The target is a Tsi6 domain-containing protein from Gammaproteobacteria.

Target sequence: MSQEALKLAVCERALLLLQAQPNAFIVPIYTSVEAQLHWLIDYFSGKETDMKRLHTLTFGHYAVRELSPRYGELYAGLNAAFYVAEKTREGVKVDVSLLEDFLATRV

Starting minibinder: SRLRRRARELLERGERALRRAEGSKQPRLVRRARRAAREMRRLLADESGAGRKRLRNAYFYLFPVVSILEVALAQEQ

The predicted pose of the binder on its target:
């Protein structure tokens, strides 16, 4: 799987995990995180070409500081999306086998 | 394995950051980083071979807290 296809798939999974959550406890964090994941999906699918927002994403900081680790799969998914965004911002390739192993786990 | 090698490198990076974190103004971040590092160390020490899924998940738990802690410590300098 290509670098961009892997990054897209990881962000799509993170969004699915977020959307599966009960909605009451993470508003307004949910709205902001959802918007940022949609932006990443647009970016990695080629619909969004301006990389400025890549440098201003905050959802990983929110996950680390505010989200309880007891939301295990969501927490793992958001952190994988953060990993993808961070590597892309740095101009460094993602670890293909690491992400393929993550994606092989059913949501 | 490649995953185990990357996990060891990340753990070393995290342990360096945690040594710098004495007196940090972000104690919750430090506690999360310590917890994630402790879990990674436990999984890497397991010679029966911690499952690849568990090691992968621990990697994704540790990477963001280490990355964010490093930035926070640099800003406190």
């Amino acid at each position: 799987m290509s670098q961009e296809a892997l990054k897209l798939a990881v962000c799509e999974r993170a969004l699915l995990l977020l959307q599966a959550q009960p909605n009451a406890f993470i508003v307004p964090i949910y709205t902001s995180v959802e918007a940022q994941l949609h932006w990443l999906i647009d970016y990695f699918s080629g619909k969004e070409t301006d990389m400025k927002r890549l440098h201003t994403l905050t959802f990983g900081h929110y996950a680390v500081r505010e989200l309880s680790p007891r939301y295990g799969e969501l927490y793992a998914g958001l952190n994988a999306a953060f990993y993808v965004a961070e590597k892309t911002r740095e101009g460094v390739k993602v670890d293909v086998s690491l992400l393929e192993d993550f994606l092989a786990t059913r949501v | 394995s490649r995953l185990r090698r990357r996990a060891r490198e990340l753990l070393e990076r995290g342990e360096r950051a945690l040594r710098r974190a004495e007196g940090s103004k972000q104690p919750r971040l430090v506690r999360r980083a310590r917890r994630a590092a402790r879990e990674m160390r436990r999984l890497l020490a397991d010679e029966s071979g911690a499952g690849r899924k568990r090691l992968r998940n621990a990697y994704f738990y540790l990477f963001p807290v280490v990355s964010i802690l490093e930035v926070a410590l640099a800003q406190e300098q």

All structures here are computed, so every effect on binding is a prediction rather than a measurement.

## Mutant 1: F60N

Q: The binder's Phe60 nestles among target Asn79, Ala80, Tyr83, Leu98, Leu99 and Phe102. Is F60N better, worse or a tie against the starting design?

A: Worse, by prediction. The binder sits differently, and Asn60 hydrogen-bonds to target Glu86. A small polar amide probably cannot replace a ring in that largely hydrophobic pocket. The start remains the working design.

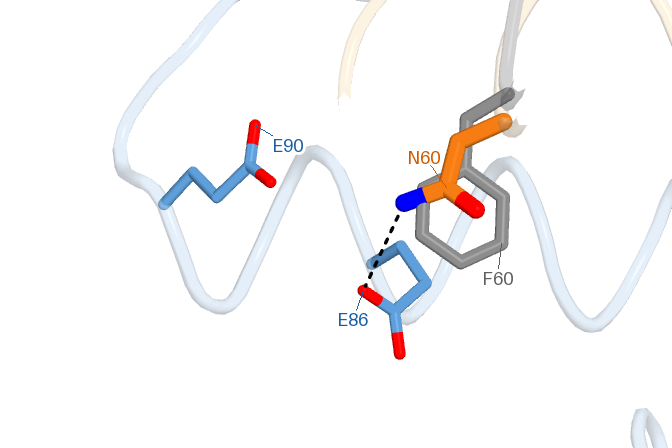
F60N near target Glu86 and Glu90, with the old binder laid onto the new pose (old side chain gray, new orange, target residues blue). Only one of the repeated predictions is pictured each time, with dashes for its possible hydrogen bonds; the text goes by what most predictions agree on, which may be fewer bonds.

## Mutant 2: R28Q, Y61R, V65F

Q: Binder Arg28 and Tyr61 hydrogen-bond to the target backbone at Arg65 and Gly72, respectively. Tyr61 also touches target Tyr75 and Ala76, while binder Val65 meets target Val64. How do R28Q, Y61R and V65F affect affinity?

A: Predicted affinity decreases. Gln28 has no lasting contact, Arg61 keeps only Tyr75, and Phe65 still meets Val64. The lost hydrogen bonds may matter, but no substitution can be singled out.

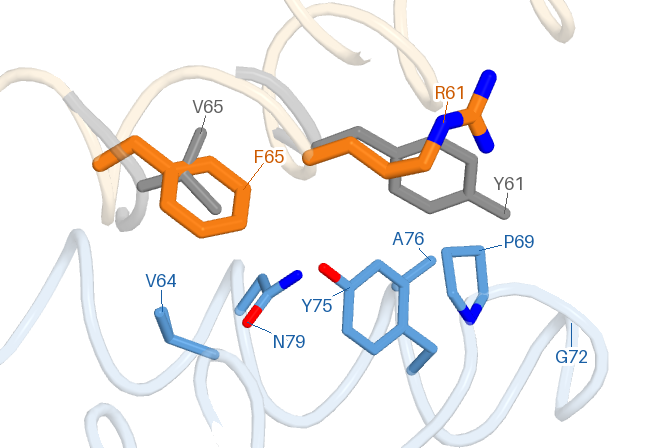
Y61R and V65F with target Val64, Gly72, Tyr75 and Ala76.

## Mutant 3: R52F, Y61E, I68A

Q: Binder Arg52 forms a salt bridge with target Asp101, binder Tyr61 leans on target Tyr75, and binder Ile68 touches target His61, Val64 and Phe82. Should we prioritize R52F with Y61E and I68A?

A: No; predicted binding falls sharply. No reliable bound arrangement emerges, perhaps because charge pairing and nonpolar packing are removed together.

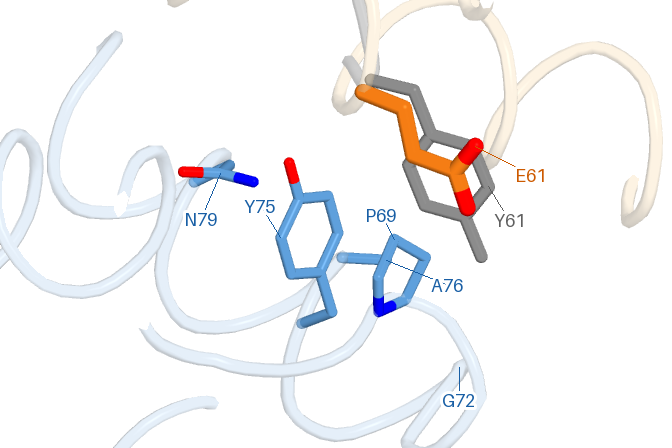
Y61E with target Gly72, Tyr75 and Ala76.

## Mutant 4: P64A

Q: Pro64, in the binder's third helix, touches target Val64, Asn79 and Phe82. Which tag suits P64A: better, worse or tie?

A: Better, as modelled, and P64A enters the working design. Ala64 touches only Phe82. Binder Asn57 now reaches target Ala76, binder Tyr61 reaches target Val64, and binder Arg41 replaces Arg6 in pairing with target Asp95, though hydrogen bonds to target Arg65 disappear. Alanine probably helps by restoring a helical backbone hydrogen bond while staying small.

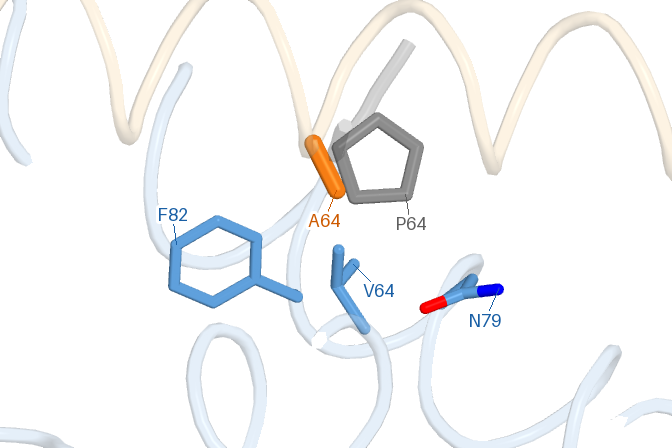
P64A with target Val64, Asn79 and Phe82.

## Mutant 5: R56K

Q: Binder Arg56 lies against target Leu98 and Phe102, pairs with Asp101 and hydrogen-bonds to Thr105. What does R56K do to affinity?

A: Computed affinity drops steeply. Lys56 holds no steady contact, and the binder shifts. Positive charge alone seems insufficient; arginine's longer reach and flat guanidinium may let it pack and hydrogen-bond at once.

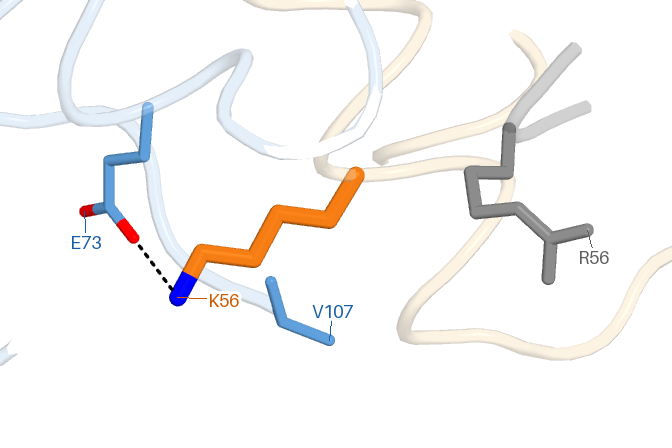
R56K with target Glu73 and Val107, the old binder overlaid on the new pose.

## Mutant 6: R56Y, F63L, S67V

Q: Besides Arg56 at target Asp101, the binder places Phe63 against target Tyr83, Glu86 and Lys87, and its Ser67 touches target Phe82 and hydrogen-bonds to Glu86. Does combining R56Y, F63L and S67V deserve priority?

A: No; expected binding is far weaker. The binder cannot be placed with confidence. Losing Arg56 could contribute, but the substitutions are not separated here.

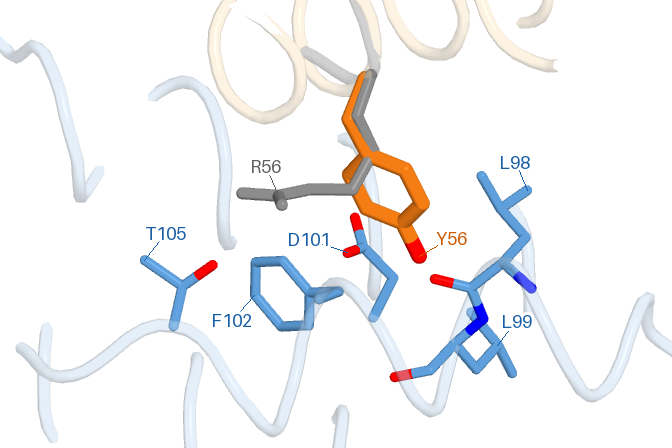
R56Y laid onto the earlier pose, with target Leu98, Asp101, Phe102 and Thr105.

## Mutant 7: V71I

Q: Binder Val71 only grazes target His61. Is V71I better, worse or a tie?

A: About a tie in prediction, so valine stays. Ile71 finds no stable partner, suggesting that extra nonpolar bulk has little to grip here.

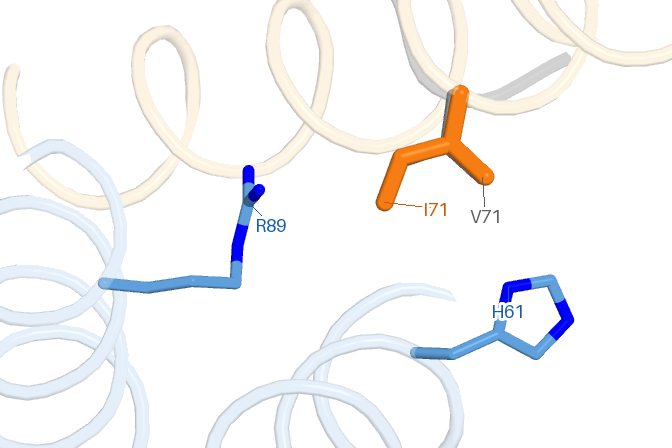
V71I with target His61 and Arg89.

## Mutant 8: A64F

Q: Binder Ala64 rests on target Phe82. How does affinity respond to A64F?

A: Modelled affinity decreases greatly. Phe64 touches target Gly60, His61, Val64 and Phe82, yet binder Ser67 loses its hydrogen bond to target Glu86. The ring probably crowds a closely fitting spot, so more contact need not mean a better fit.

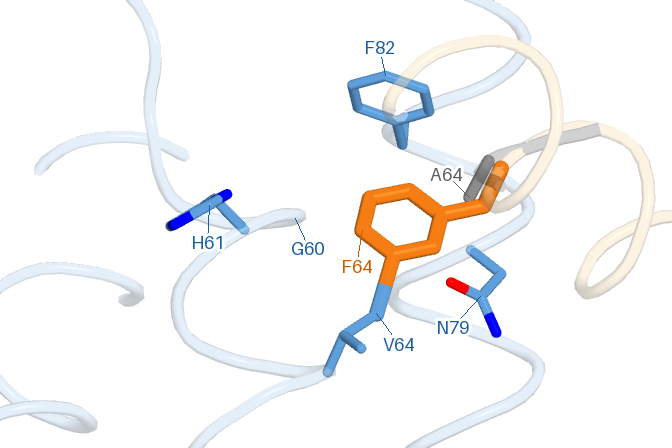
A64F with target Gly60, His61, Val64 and Phe82.

## Mutant 9: Y61F, F63L, E70D

Q: Binder Tyr61 touches target Val64 and Tyr75, binder Phe63 spans target Tyr83, Glu86 and Lys87, and binder Glu70 sits near the like-charged target Glu90. Should Y61F with F63L and E70D move up our list?

A: No; predicted binding falls. Phe61 keeps the same partners, Leu63 retains only Tyr83, and Asp70 makes no persistent contact. Reduced packing at position 63 is one plausible cause, though it is not isolated.

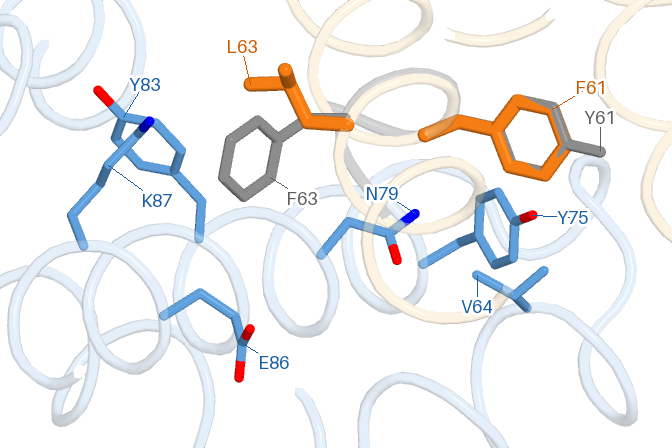
Y61F and F63L with target Val64, Tyr75, Tyr83, Glu86 and Lys87.

## Mutant 10: N57D

Q: Binder Asn57, in the third helix, touches target Ala76. Would you call N57D better, worse or a tie?

A: Far better, by prediction, and N57D joins the working design. Asp57 still touches Ala76, despite lying near the negative target Glu73. The binder shifts: its Arg6 takes target Asp95 back from Arg41, and its Gln26 regains target Arg65, while its Ser67 loses the hydrogen bond to target Glu86. The repositioning may help; the local contacts do not explain the gain.

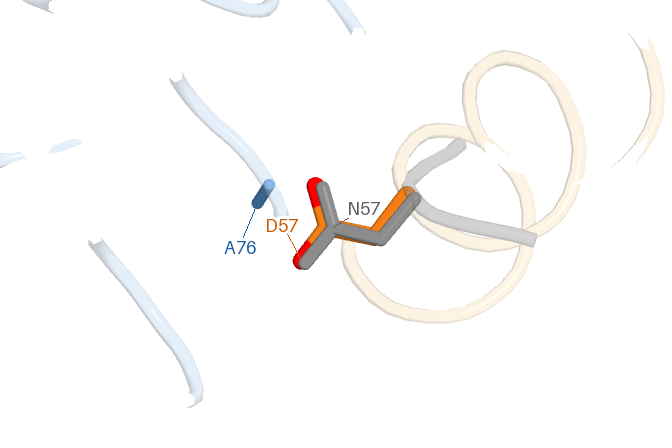
N57D with target Ala76.

## Mutant 11: R52Y, R56L, F60L

Q: Binder Arg52 and Arg56 both pair with target Asp101, and binder Phe60 fills the hydrophobic pocket. Is a binder carrying R52Y, R56L and F60L worth prioritizing?

A: No; computed binding falls a long way. In a different pose, Tyr52 and Leu56 lack steady partners, and Leu60 moves to target Phe82 and Glu86. Losing the salt bridges and ring together probably unseats the helix.

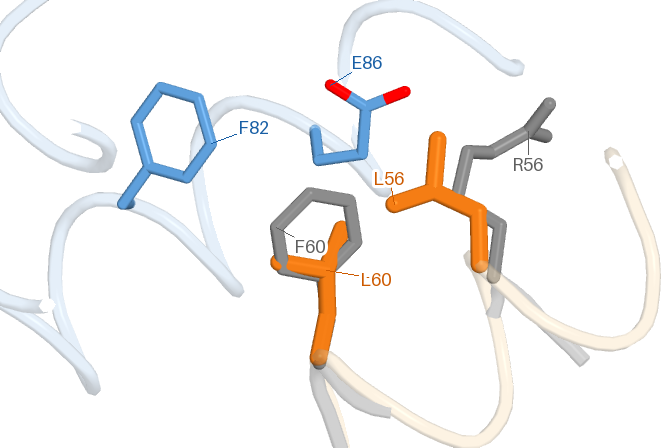
F60L and R56L with target Phe82 and Glu86, the old binder overlaid on the new pose.

## Mutant 12: R52H

Q: Binder Arg52 lies against target Asp101 in a salt bridge. How would you tag R52H: better, worse or tie?

A: Far worse, as predicted for this working design. No convincing placement is found. Histidine, shorter and mostly neutral, probably gives up a charge pair that this version of the binder relies on.

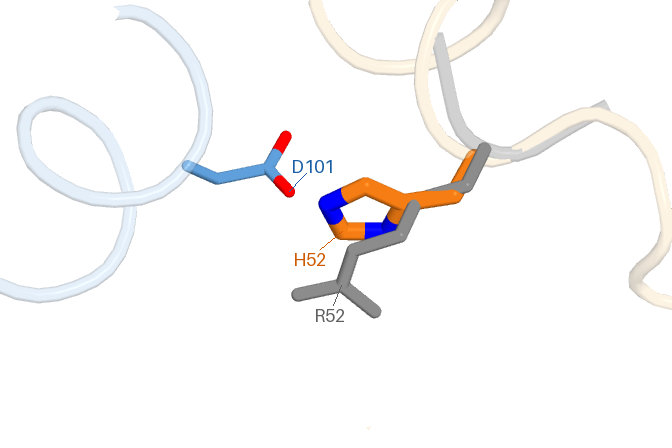
R52H laid onto the earlier pose, with target Asp101.

## Mutant 13: Q26R

Q: Gln26, in a binder loop, hydrogen-bonds to target Arg65. What effect does Q26R have on affinity?

A: None discernible in the prediction, so glutamine stays. Arg26 settles on no partner, while binder Arg32 moves a hydrogen bond from the backbone of target Leu67 to that of Arg65. The loop contact appears dispensable.

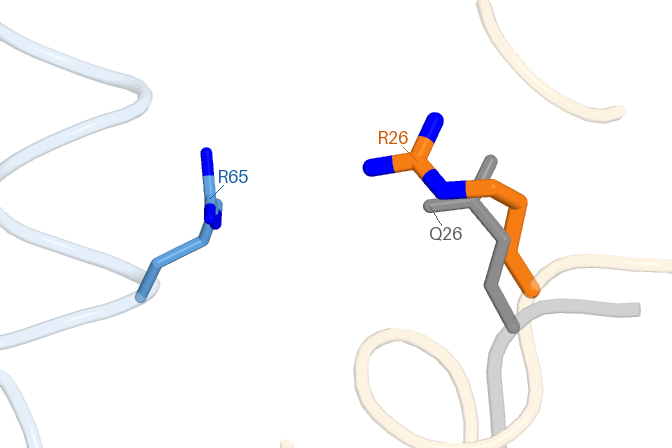
Q26R with target Arg65.

## Mutant 14: R32K, S67T, V71E

Q: Arg32, in the binder's second helix, hydrogen-bonds to the target backbone at Val64 and Leu67. Binder Ser67 touches target Phe82, and binder Val71 has no regular partner. Should we prioritize R32K with S67T and V71E?

A: Yes; predicted binding rises, and all three enter the working design. Lys32 keeps the Val64 bond but not the Leu67 one, and Thr67 touches target Phe82 and Glu86. Glu71, though near that same glutamate, hydrogen-bonds to target His61 and forms a salt bridge with target Arg89. These added contacts may explain the gain, but credit belongs to the set.

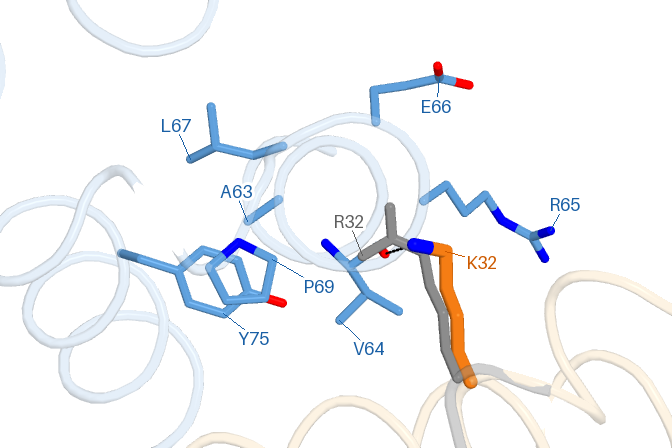
R32K with target Val64, Arg65 and Leu67.

## Mutant 15: Y61I

Q: Binder Tyr61 leans on target Tyr75. Does Y61I come out better, worse or tied?

A: Much worse, as computed. Ile61 still touches Tyr75, but target Asp95 and Arg65 exchange binder Arg6 and Gln26 for Arg41 and Glu22. A branched side chain may fit against Tyr75 less well than a flat ring.

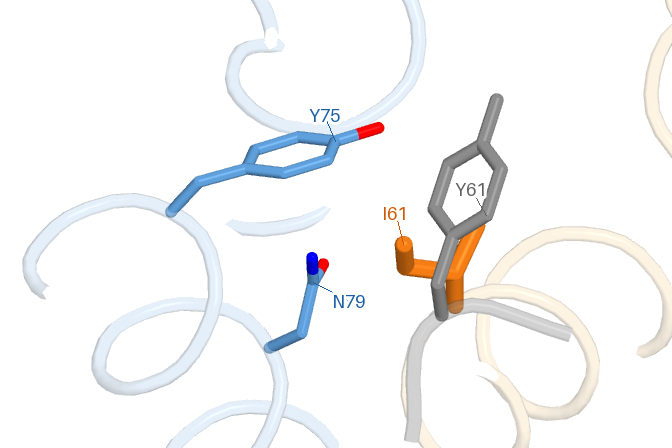
Y61I with target Tyr75 and Asn79.

## Mutant 16: R56L

Q: Binder Arg56 still engages target Leu98, Asp101, Phe102 and Thr105. How does R56L alone affect affinity?

A: Expected affinity decreases. Leu56 preserves the packing but loses the Asp101 salt bridge and Thr105 hydrogen bond, and contacts elsewhere rearrange. Leucine seems to do only the nonpolar part of arginine's job.

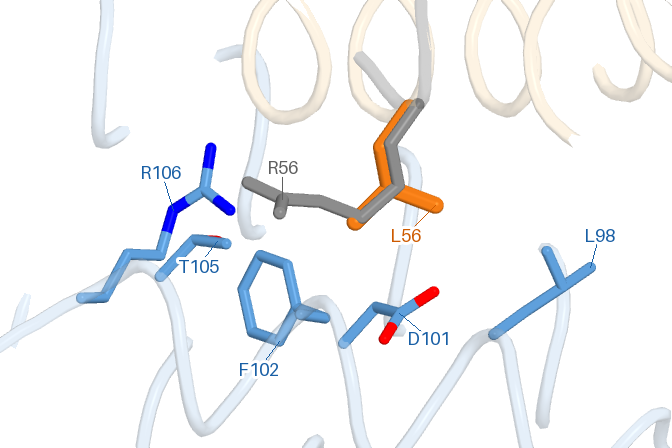
R56L with target Leu98, Asp101, Phe102 and Thr105.

## Mutant 17: R52H

Q: Binder Arg52 still pairs with target Asp101. With Lys32, Thr67 and Glu71 now in the binder, does R52H merit priority?

A: Not particularly; predicted binding is about unchanged, and arginine stays. His52 hydrogen-bonds to Asp101. This substitution is very costly in mutant 12, so the contacts gained since may hold the helix well enough to spare the salt bridge.

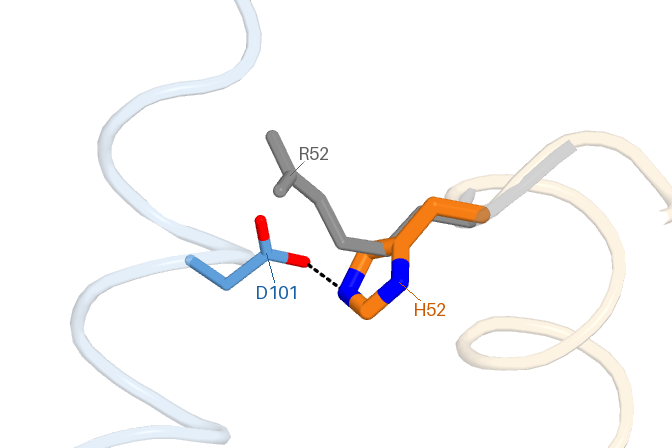
R52H with target Asp101.

## What the target wants

The best design carries R32K, N57D, P64A, S67T and V71E. It is predicted to bind far better than the start, with a confidently modelled interface.

Final sequence: SRLRRRARELLERGERALRRAEGSKQPRLVRKARRAAREMRRLLADESGAGRKRLRDAYFYLFAVVTILEEALAQEQ

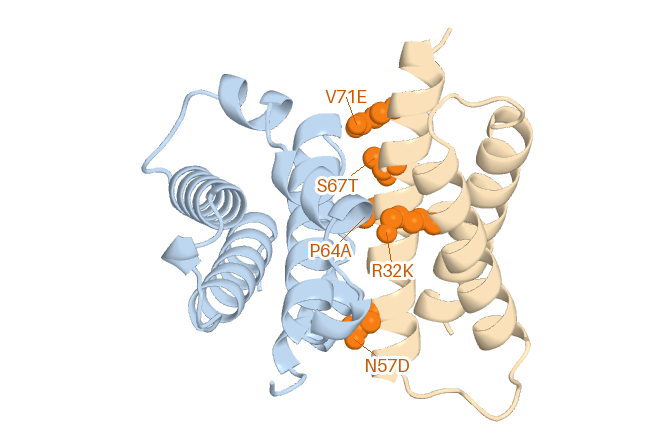
The final complex, target pale blue and binder pale orange, with side chains that differ from the start as orange spheres.

The predictions favor an interface carried by the binder's third helix. Its core is aromatic: Phe60 fills the pocket around target Tyr83, Leu98 and Phe102, and binder Tyr61 meets target Tyr75. Binder Tyr59, Phe63 and Ile68 add packing, though none is tested alone. At one end, the models prefer binder Arg56 facing target Asp101 and Thr105, supported by binder Arg52, whose importance depends on the rest of the sequence. They also favor a small alanine at binder position 64, aspartate at 57 and, as a set, Lys32, Thr67 and Glu71, the last reaching target His61 and Arg89.

On the binder, the predictions argue against a small polar residue at 60, isoleucine in place of the ring at 61, proline or a bulky ring at 64, and replacing Arg56, even with lysine.